A nanobody against a sunflower B3-domain transcription factor

A phenylalanine on a short helix marked the binding site on this target, a B3-domain family transcription factor from Helianthus annuus. Beside it lay an isoleucine and a stretch of β-strands bearing further aromatic side chains. All structures and binding effects described here were computed, and none was measured.

Target sequence: MTETSSSIREPSFCRHLNRADEFIMALPSDATTKLWGVYKAPTNVLIETDDGRKFIVYISEAKGMFFLFNGWSDVITHLGIIFGSFVIFTPLDSTRFKLTYFVNGLLI

Starting nanobody: EVQLVESGGGLVQAGESLRLSCAASGSISKYEILGWYRQPPGKQREGVAAIYRQVGPIYAESVKGRFAISKANAKNTVYLQMNSLRPEDTAVYYCKVADETSQYWGQGTQVTVSS

This is the structural model for those sequences.
């Protein structure tokens, strides 16, 4: 495999979703610091699935923590993600995440 | 199960203020998230403000600096102070609470802001 472009390689992070996470989900501070630093979170991110669906989700901030808020419940609903699902976010760049998810232990 | 009842909506002119209340039938201190959504006419429901796990208030960018969420655990009530209202704030406003296993919605209260 020949690399023809440079990329920022940040590790995936995961979440075992609970009911509160369906409303608003905190992003791990470790991940957001690596992606955005303290001052440069984007207004929104693009969440992409393997089957090509894309969702715009807005980033909210409080006390230096960042959250998926406006738009996040639409992702949950459209993908059929339920509480107890396991989700993995893989940064594609500073504004795009690939979302992989398991419902009832099955990769979707 | 908790029931949530919103109040304080109404018709106001642009630039005015309203305070919404959300009275819960039981304790709100157990919930990790207390918040407000709104549904503008003909649009999808959108997040407005939330209090997350004692971190404090989180706001949608469109309301930041104008709206203030708060709570009174002793009264089992969540509040939304809405200042400098604009016609685009016109919506049905819903209270929501959630913890690890449960979530509950109120029935909504109409806010209409005329120019």
């Amino acid at each position: 495999m020949t690399e023809t472009s440079s990329s920022i390689r940040e590790p995936s992070f995961c979440r075992h979703l609970n009911r509160a996470d369906e409303f608003i989900m905190a992003l791990p501070s470790d991940a957001t610091t690596k992606l955005w630093g303290v001052y440069k979170a984007p207004t929104n991110v693009l969440i992409e699935t393997d089957d090509g669906r894309k969702f715009i989700v807005y980033i909210s901030e409080a006390k230096g923590m960042f959250f998926l808020f406006n738009g996040w419940s639409d992702v949950i609903t459209h993908l059929g993600i339920i509480f107890g699902s396991f989700v993995i976010f893989t940064p594609l760049d500073s504004t795009r995440f690939k979302l992989t998810y398991f419902v009832n232990g099955l990769l979707i | 199960e908790v029931q949530l009842v919103e109040s304080g909506g109404g018709l106001v002119q642009a630039g005015e203020s309203l305070r919404l209340s959300c009275a819960a039938s039981g304790s709100i201190s157990k919930y990790e998230i207390l918040g407000w959504y709104r549904q503008p006419p003909g649009k999808q429901r959108e997040g407005v403000a939330a209090i997350y796990r004692q971190v404090g208030p989180i706001y949608a960018e469109s309301v930041k600096g104008r709206f203030a969420i708060s709570k009174a655990n002793a009264k089992n009530t969540v509040y939304l102070q809405m200042n400098s209202l604009r016609p685009e704030d016109t919506a049905v406003y819903y209270c929501k609470v959630a913890d690890e296993t449960s979530q509950y919605w109120g029935q909504g209260t109409q806010v209409t802001v005329s120019s």

Residues were numbered sequentially along each chain, without an antibody numbering scheme. The nanobody's CDR3 ran along the target's Asn18 to Phe23, CDR1 approached Ala20, and CDR2 covered Ile24 and the region from Ala62 to Phe69. All mutations were in the binder. Each variant was made from, and compared with, the best design so far, called the reference.

1. Glu32→Gln in CDR1 was combined with Lys96→Trp and Ala98→Trp in CDR3. Glu32 and Ala98 had rested on target Ala20, and Lys96 on target Phe23. Engagement was predicted to be preserved. The tryptophans together covered target Asn18, Ala20, Phe23 and Ile24, but Gln32 drifted away and binder Asp99 lost its backbone hydrogen bond. Gains and losses may have cancelled, and the starting design remained the reference.

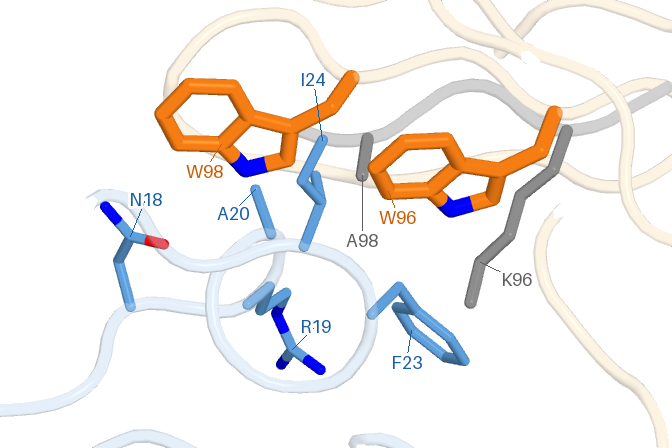
Lys96→Trp and Ala98→Trp near target Ala20, Phe23 and Ile24, with old side chains gray, new ones orange and target residues blue. Each close-up shows one of several predicted models, with close polar atoms joined by dashes; the text goes by what most predictions agree on, which may be fewer bonds.

2. Ser102→Gln lengthened a CDR3 residue that only grazed target Arg19. The variant matched the reference in predicted binding and was not kept. Glutamine made no closer contact, suggesting a position at the margin of the interface.

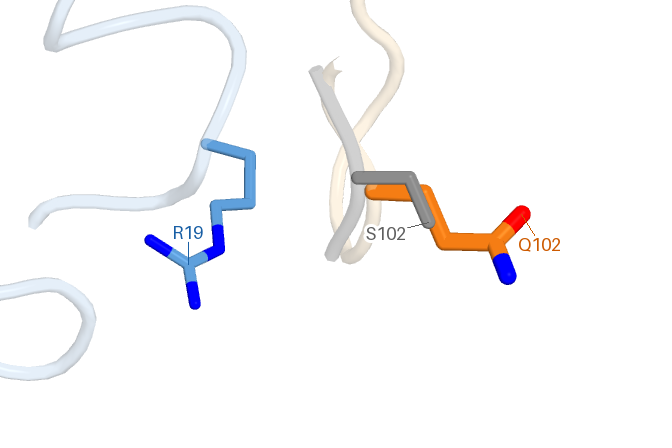
Ser102→Gln beside target Arg19.

3. Asp99→Ser changed a CDR3 residue whose backbone was hydrogen-bonded to that of target Ala20. Computed binding stayed flat, and the reference stood. Serine kept the bond, which evidently needed no carboxylate.

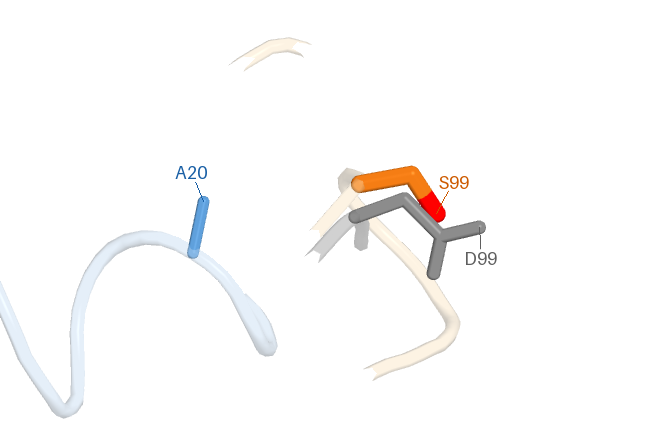
Asp99→Ser beside target Ala20.

4. Asp99→Glu retained the charge on a longer side chain at the same backbone contact. This variant was predicted to bind as strongly as the reference, which it did not replace. The bond to target Ala20 again survived, so modest polar side chains appeared interchangeable here.

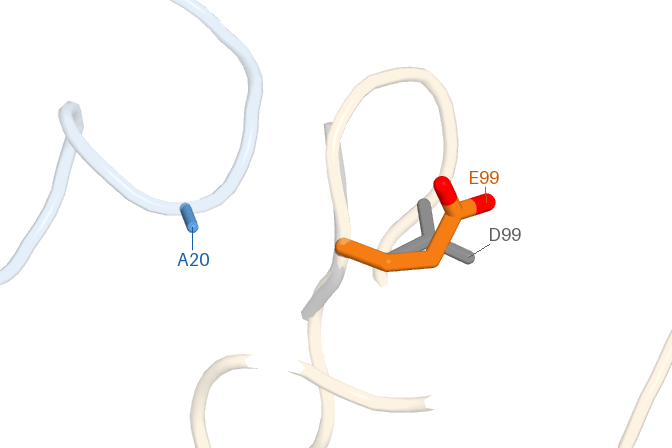
Asp99→Glu beside target Ala20.

5. Ile58→Tyr and Tyr59→Leu in CDR2 accompanied Ser102→Asn. Ile58 had lain against target Ile24, Phe67 and Phe69, while the other two scarcely reached the target. Predicted engagement was severely impaired, and the variant was discarded. Tyr58 exchanged target Phe69 for Ala62, and binder Val55 lost its backbone bond to target Lys63 along with some packing. The larger ring may have displaced CDR2, although no mutation was tested alone.

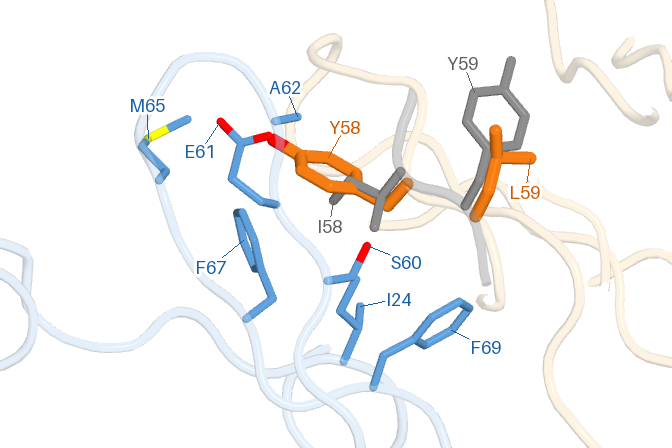
Ile58→Tyr and Tyr59→Leu near target Ile24, Ala62, Phe67 and Phe69.

6. Tyr52→Leu and Val55→Ile in CDR2 were joined by Glu100→Ala in CDR3. Tyr52 had touched target Ile24, Ala26 and Phe67; Val55 had covered target Ala62, Lys63, Met65 and Phe67; and Glu100 had met target Asn18 and Arg19. The variant outbound the reference in the prediction and replaced it. Leu52 stayed on target Ile24 and Phe67, Ile55 and Ala100 kept their predecessors' backbone bonds, and binder Ile58 reached target Ser60. Aliphatic side chains may have seated CDR2 more snugly on this hydrophobic patch.

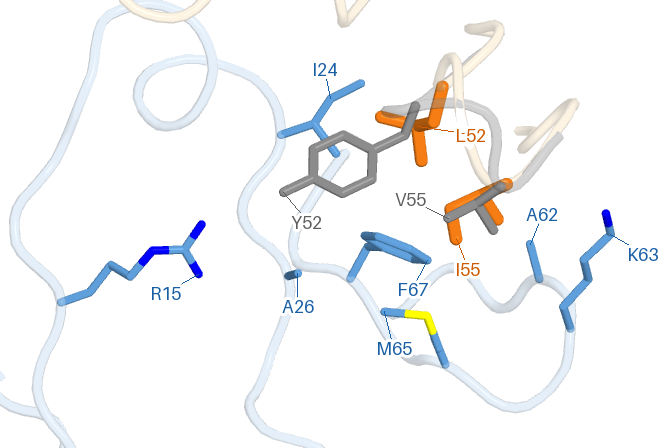
Val55→Ile and Tyr52→Leu near target Ile24, Ala62, Met65 and Phe67.

7. Ala50→Phe in CDR2 was combined with Ala100→Asn and Gln103→Val in CDR3. Ala50 had brushed target Ile24 and Phe69, Ala100 had met target Asn18 and Arg19, and Gln103 had lain on target Arg19 and Phe23 while hydrogen-bonding to Glu22. Computed binding went down, and the reference stood. Asn100 gained a hydrogen bond to target Asn18, but Val103 could form none with Glu22. Phe50 met target Phe69 as binder Ile58 left it, perhaps trading away a better contact.

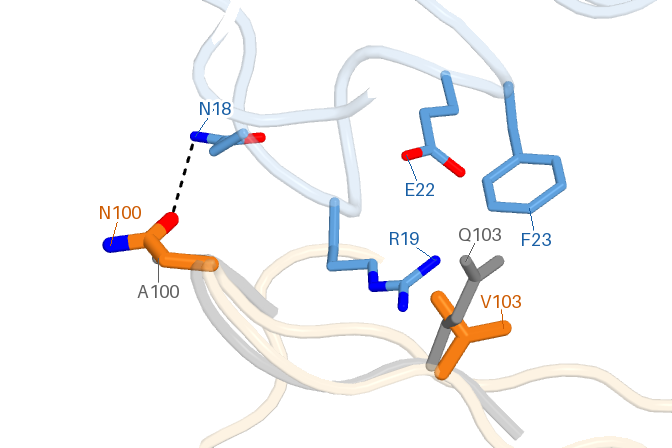
Ala100→Asn and Gln103→Val near target Asn18, Arg19, Glu22 and Phe23.

8. Asp99→Phe and Ser102→Arg altered the backbone partner of target Ala20 and a distant neighbor of target Arg19. The variant was predicted to bind less strongly than the reference and was dropped. Phe99 had no lasting contact, Arg102 remained peripheral, and CDR2 lost some packing. A shifted CDR3 backbone was a plausible cause, which a new salt bridge from binder Lys64 to target Glu61 did not offset.

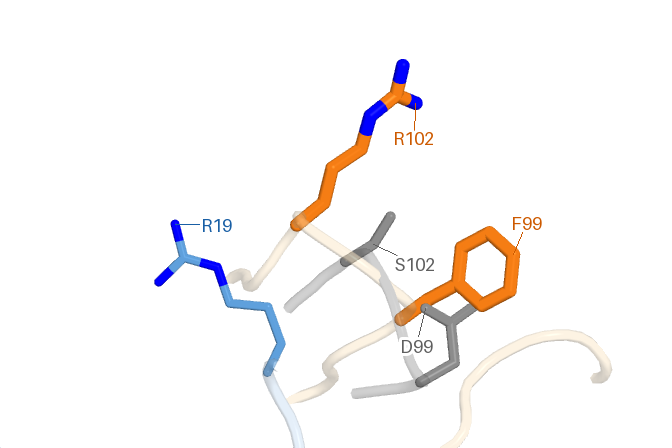
Asp99→Phe and Ser102→Arg near target Arg19.

9. Ile33→Tyr in CDR1 came with Lys96→Tyr and Asp99→Tyr. Ile33 had contacted target Ala20 and Ile24, Lys96 target Phe23, and Asp99 the target backbone at Ala20. Engagement was predicted to be impaired, so none was retained. Tyr33 and Tyr96 both lay on target Phe23, but Tyr99 lost the backbone bond. Again an aromatic residue at 99 coincided with disrupted backbone pairing and reduced CDR2 packing.

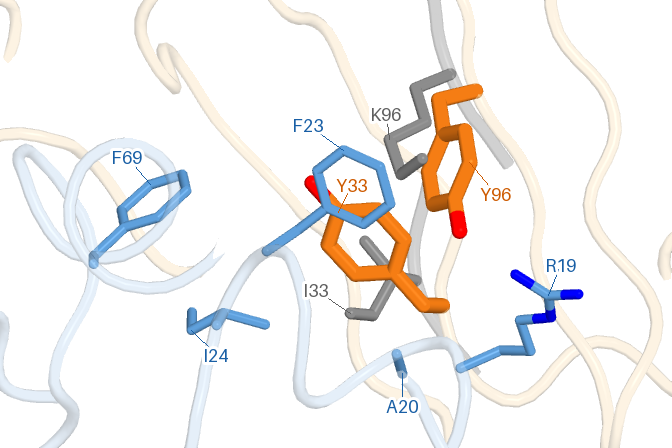
Ile33→Tyr and Lys96→Tyr near target Ala20, Phe23 and Ile24.

10. Leu52→Phe and Gln54→Phe changed CDR2, where leucine had rested on target Ile24 and Phe67 and glutamine had skimmed target Lys63. The variant underperformed the reference in the model and was set aside. Phe52 kept the same partners and Phe54 found none, while binder Ile55 and Ile58 lost contacts. The rigid ring at 52 may have kept its neighbors from settling.

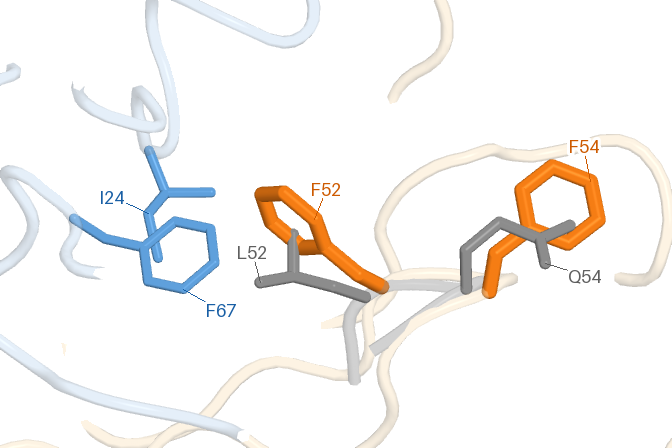
Leu52→Phe and Gln54→Phe near target Ile24 and Phe67.

11. Glu32→Gln was paired with Gln103→Asp. Glu32 by then only brushed target Asn18 and Ala20, whereas Gln103 touched target Arg19, Glu22 and Phe23. Predicted binding went up, making this the new reference. Gln32 settled on target Ala20, and Asp103 exchanged the hydrogen bond to target Glu22 for a salt bridge with Arg19. That pairing, and removal of a negative charge near target Asp21, could each have helped.

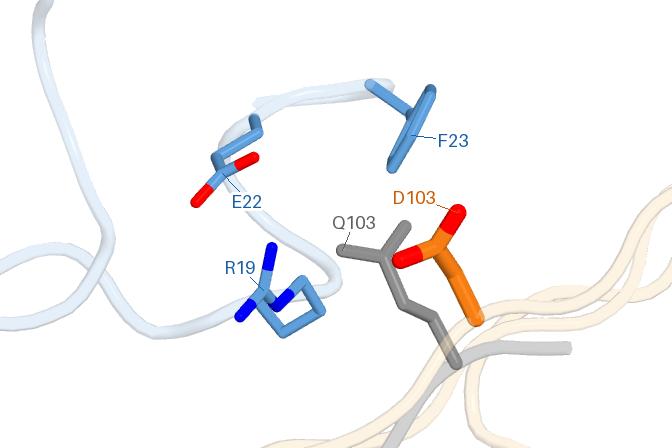
Gln103→Asp near target Arg19, Glu22 and Phe23.

12. Leu52→Tyr restored the original residue against target Ile24 and Phe67. Predicted binding was weaker than that of the reference, so leucine stayed. Tyrosine had the same partners, and although binder Tyr37 and Ile55 regained contacts, Ile58 left target Ser60. This isolated reversal suggested that leucine fitted better and had contributed to the gain in variant 6.

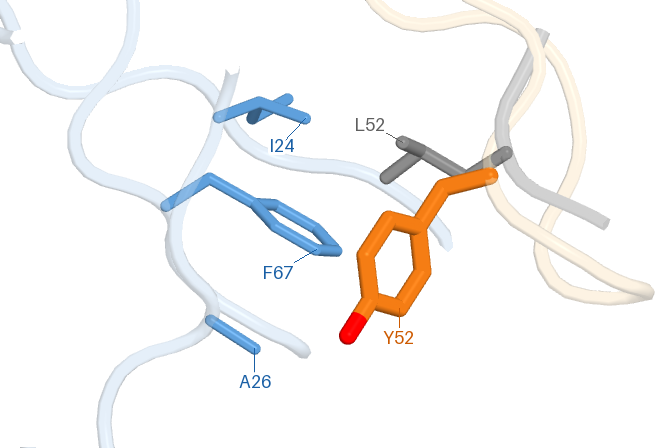
Leu52→Tyr near target Ile24, Ala26 and Phe67.

13. Asp99→Phe was made alone, at the backbone contact with target Ala20. Computed engagement was greatly impaired, and the variant was rejected. Phe99 lost the hydrogen bond and merely skimmed target Arg19 and Ala20, while binder Ala100 no longer packed against target Asn18. Since serine and glutamate had been tolerated, the aromatic bulk probably disturbed the loop's course.

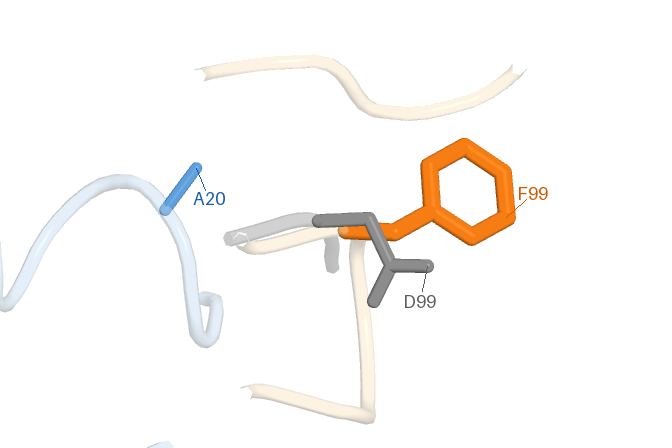
Asp99→Phe beside target Ala20.

14. Gln32→Ile, Pro57→Val in CDR2 and Asp103→Trp were combined. Gln32 had touched target Ala20, Pro57 had grazed target Ala62, and Asp103 had paired with target Arg19 beside Phe23. The variant matched the reference in the prediction and was not adopted. Ile32 kept its contact and Val57 stayed marginal. Trp103 lay on target Arg19 and Phe23 and hydrogen-bonded to Glu22, possibly compensating for the lost salt bridge.

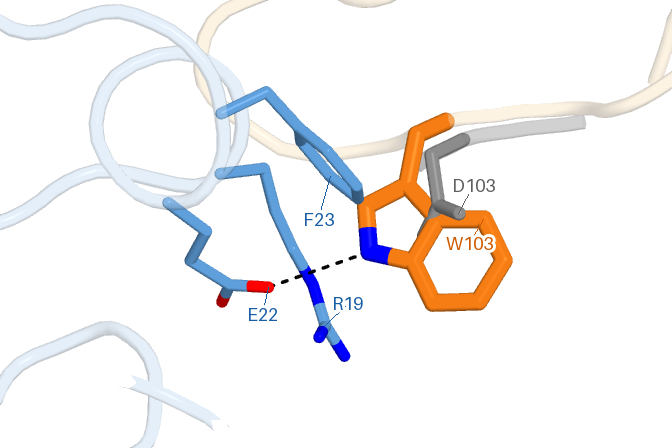
Asp103→Trp near target Arg19, Glu22 and Phe23.

15. Ala98→Phe and Thr101→Asn changed CDR3, where alanine had sat on target Ala20 and threonine had hardly reached target Arg19. Modelled binding went down, and the reference stood. Asn101 stayed peripheral and Phe98 spread over target Arg19, Ala20 and Phe23, but binder Asp99 and Ala100 lost their backbone bonds. The ring may have pried the loop away without adding enough packing in return.

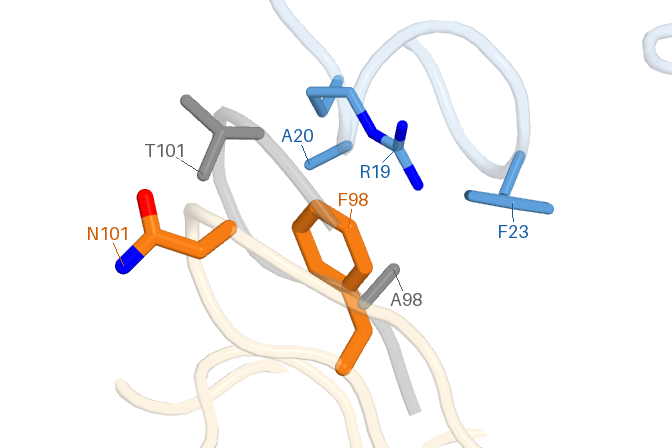
Ala98→Phe and Thr101→Asn near target Arg19, Ala20 and Phe23.

16. Leu52→Arg and Ala100→Tyr replaced the residues facing target Ile24 and Phe67, and target Asn18 and Arg19, respectively. The variant was expected to bind less strongly than the reference and was not kept. Tyr100 preserved the existing contacts. Arg52 formed a salt bridge with target Asp21 and hydrogen bonds to the target backbone, but gave up hydrophobic packing and approached the like-charged target Arg15, probably a poor exchange.

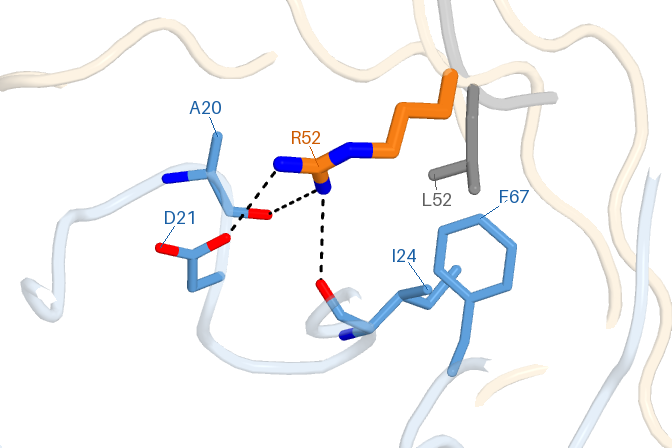
Leu52→Arg near target Ala20, Asp21, Ile24 and Phe67.

17. Pro57→Leu changed a residue in faint contact with target Ala62. Engagement was predicted to be preserved, and proline was retained. Leucine only brushed target Glu61 and Ala62, and contacts gained and lost elsewhere seemed to balance.

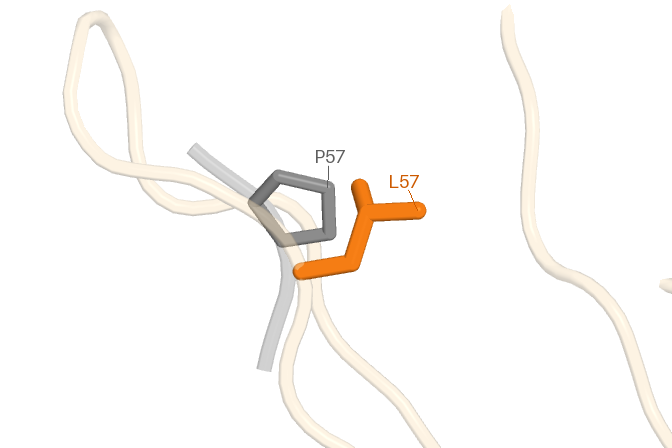
Pro57→Leu, with no target residue near enough to be drawn.

18. Tyr59→Ile, Ala98→Phe and Ser102→Asp were made together. The Tyr59 backbone had bonded to target Ser60, Ala98 had touched target Ala20, and Ser102 had skirted target Arg19. The variant underperformed the reference in predicted binding and was discarded. Phe98 again widened its contact and Asp102 formed no salt bridge, while Ile59 and binder Ile55 lacked the backbone bonds to target Ser60 and Lys63. A loosened CDR2 may have been responsible.

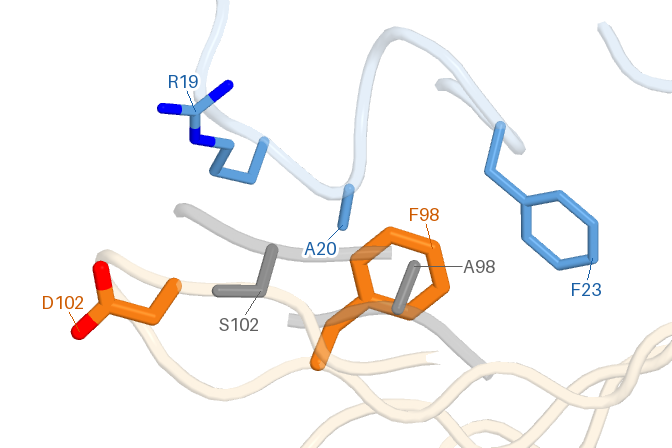
Ala98→Phe and Ser102→Asp near target Arg19, Ala20 and Phe23.

19. Gly56→Tyr added a side chain at a CDR2 position that had made no lasting target contact. Computed binding went up, and the variant became the reference. Tyr56 lay across target Ala62, Lys63, Met65 and Phe67, taking over the last two from binder Ile55. Its broad ring probably covered this largely nonpolar surface more fully.

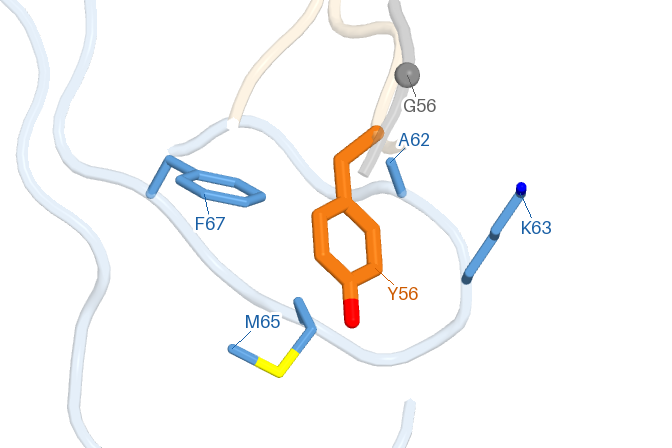
Gly56→Tyr near target Ala62, Lys63, Met65 and Phe67.

Variant 19 was the best design overall. It carried Glu32→Gln, Tyr52→Leu, Val55→Ile, Gly56→Tyr, Glu100→Ala and Gln103→Asp, and was predicted to bind far better than the starting nanobody, through a confidently modelled interface.

Final sequence: EVQLVESGGGLVQAGESLRLSCAASGSISKYQILGWYRQPPGKQREGVAAILRQIYPIYAESVKGRFAISKANAKNTVYLQMNSLRPEDTAVYYCKVADATSDYWGQGTQVTVSS

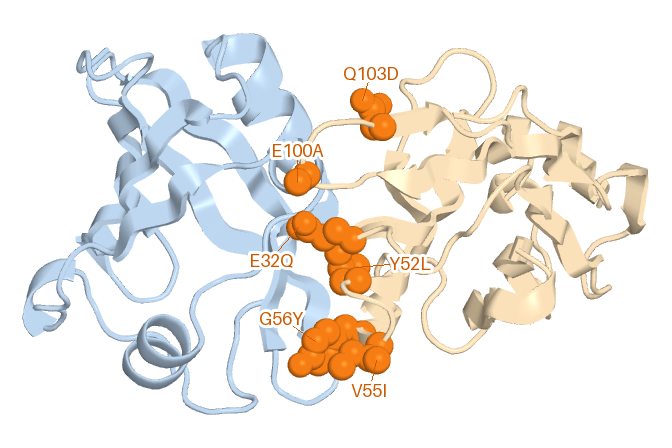
The final complex, with the target pale blue, the binder pale orange and side chains that differ from the start as orange spheres.

The predictions favored a binder that covered the target's hydrophobic patch with CDR2 and followed the target's backbone with CDR3. On the patch, they favored aliphatic Leu52 and Ile58 against target Ile24 and Phe67, and an aromatic Tyr56 over target Ala62 to Phe67, with backbone bonds from binder positions 55 and 59 to target Lys63 and Ser60. In CDR3, Ala98, a modest polar residue at 99 and Ala100 suited backbone pairing with target Arg19 and Ala20. Position 103 did best with a side chain that could both pack and make a polar bond, either aspartate to target Arg19 or tryptophan to Glu22. Binder Gln32 and Ile33 flanked target Ala20, and Lys96 lay on target Phe23, while positions 57 and 102 offered little.

The predictions argued most directly against phenylalanine at 99 and tyrosine at 52. Less certainly, because the mutations came in combination, they disfavored tyrosine at 58 or 99, phenylalanine at 50, 52 or 98, and arginine at 52. Added bulk was rewarded where it filled an unused position, and brought no predicted gain where it crowded an existing contact.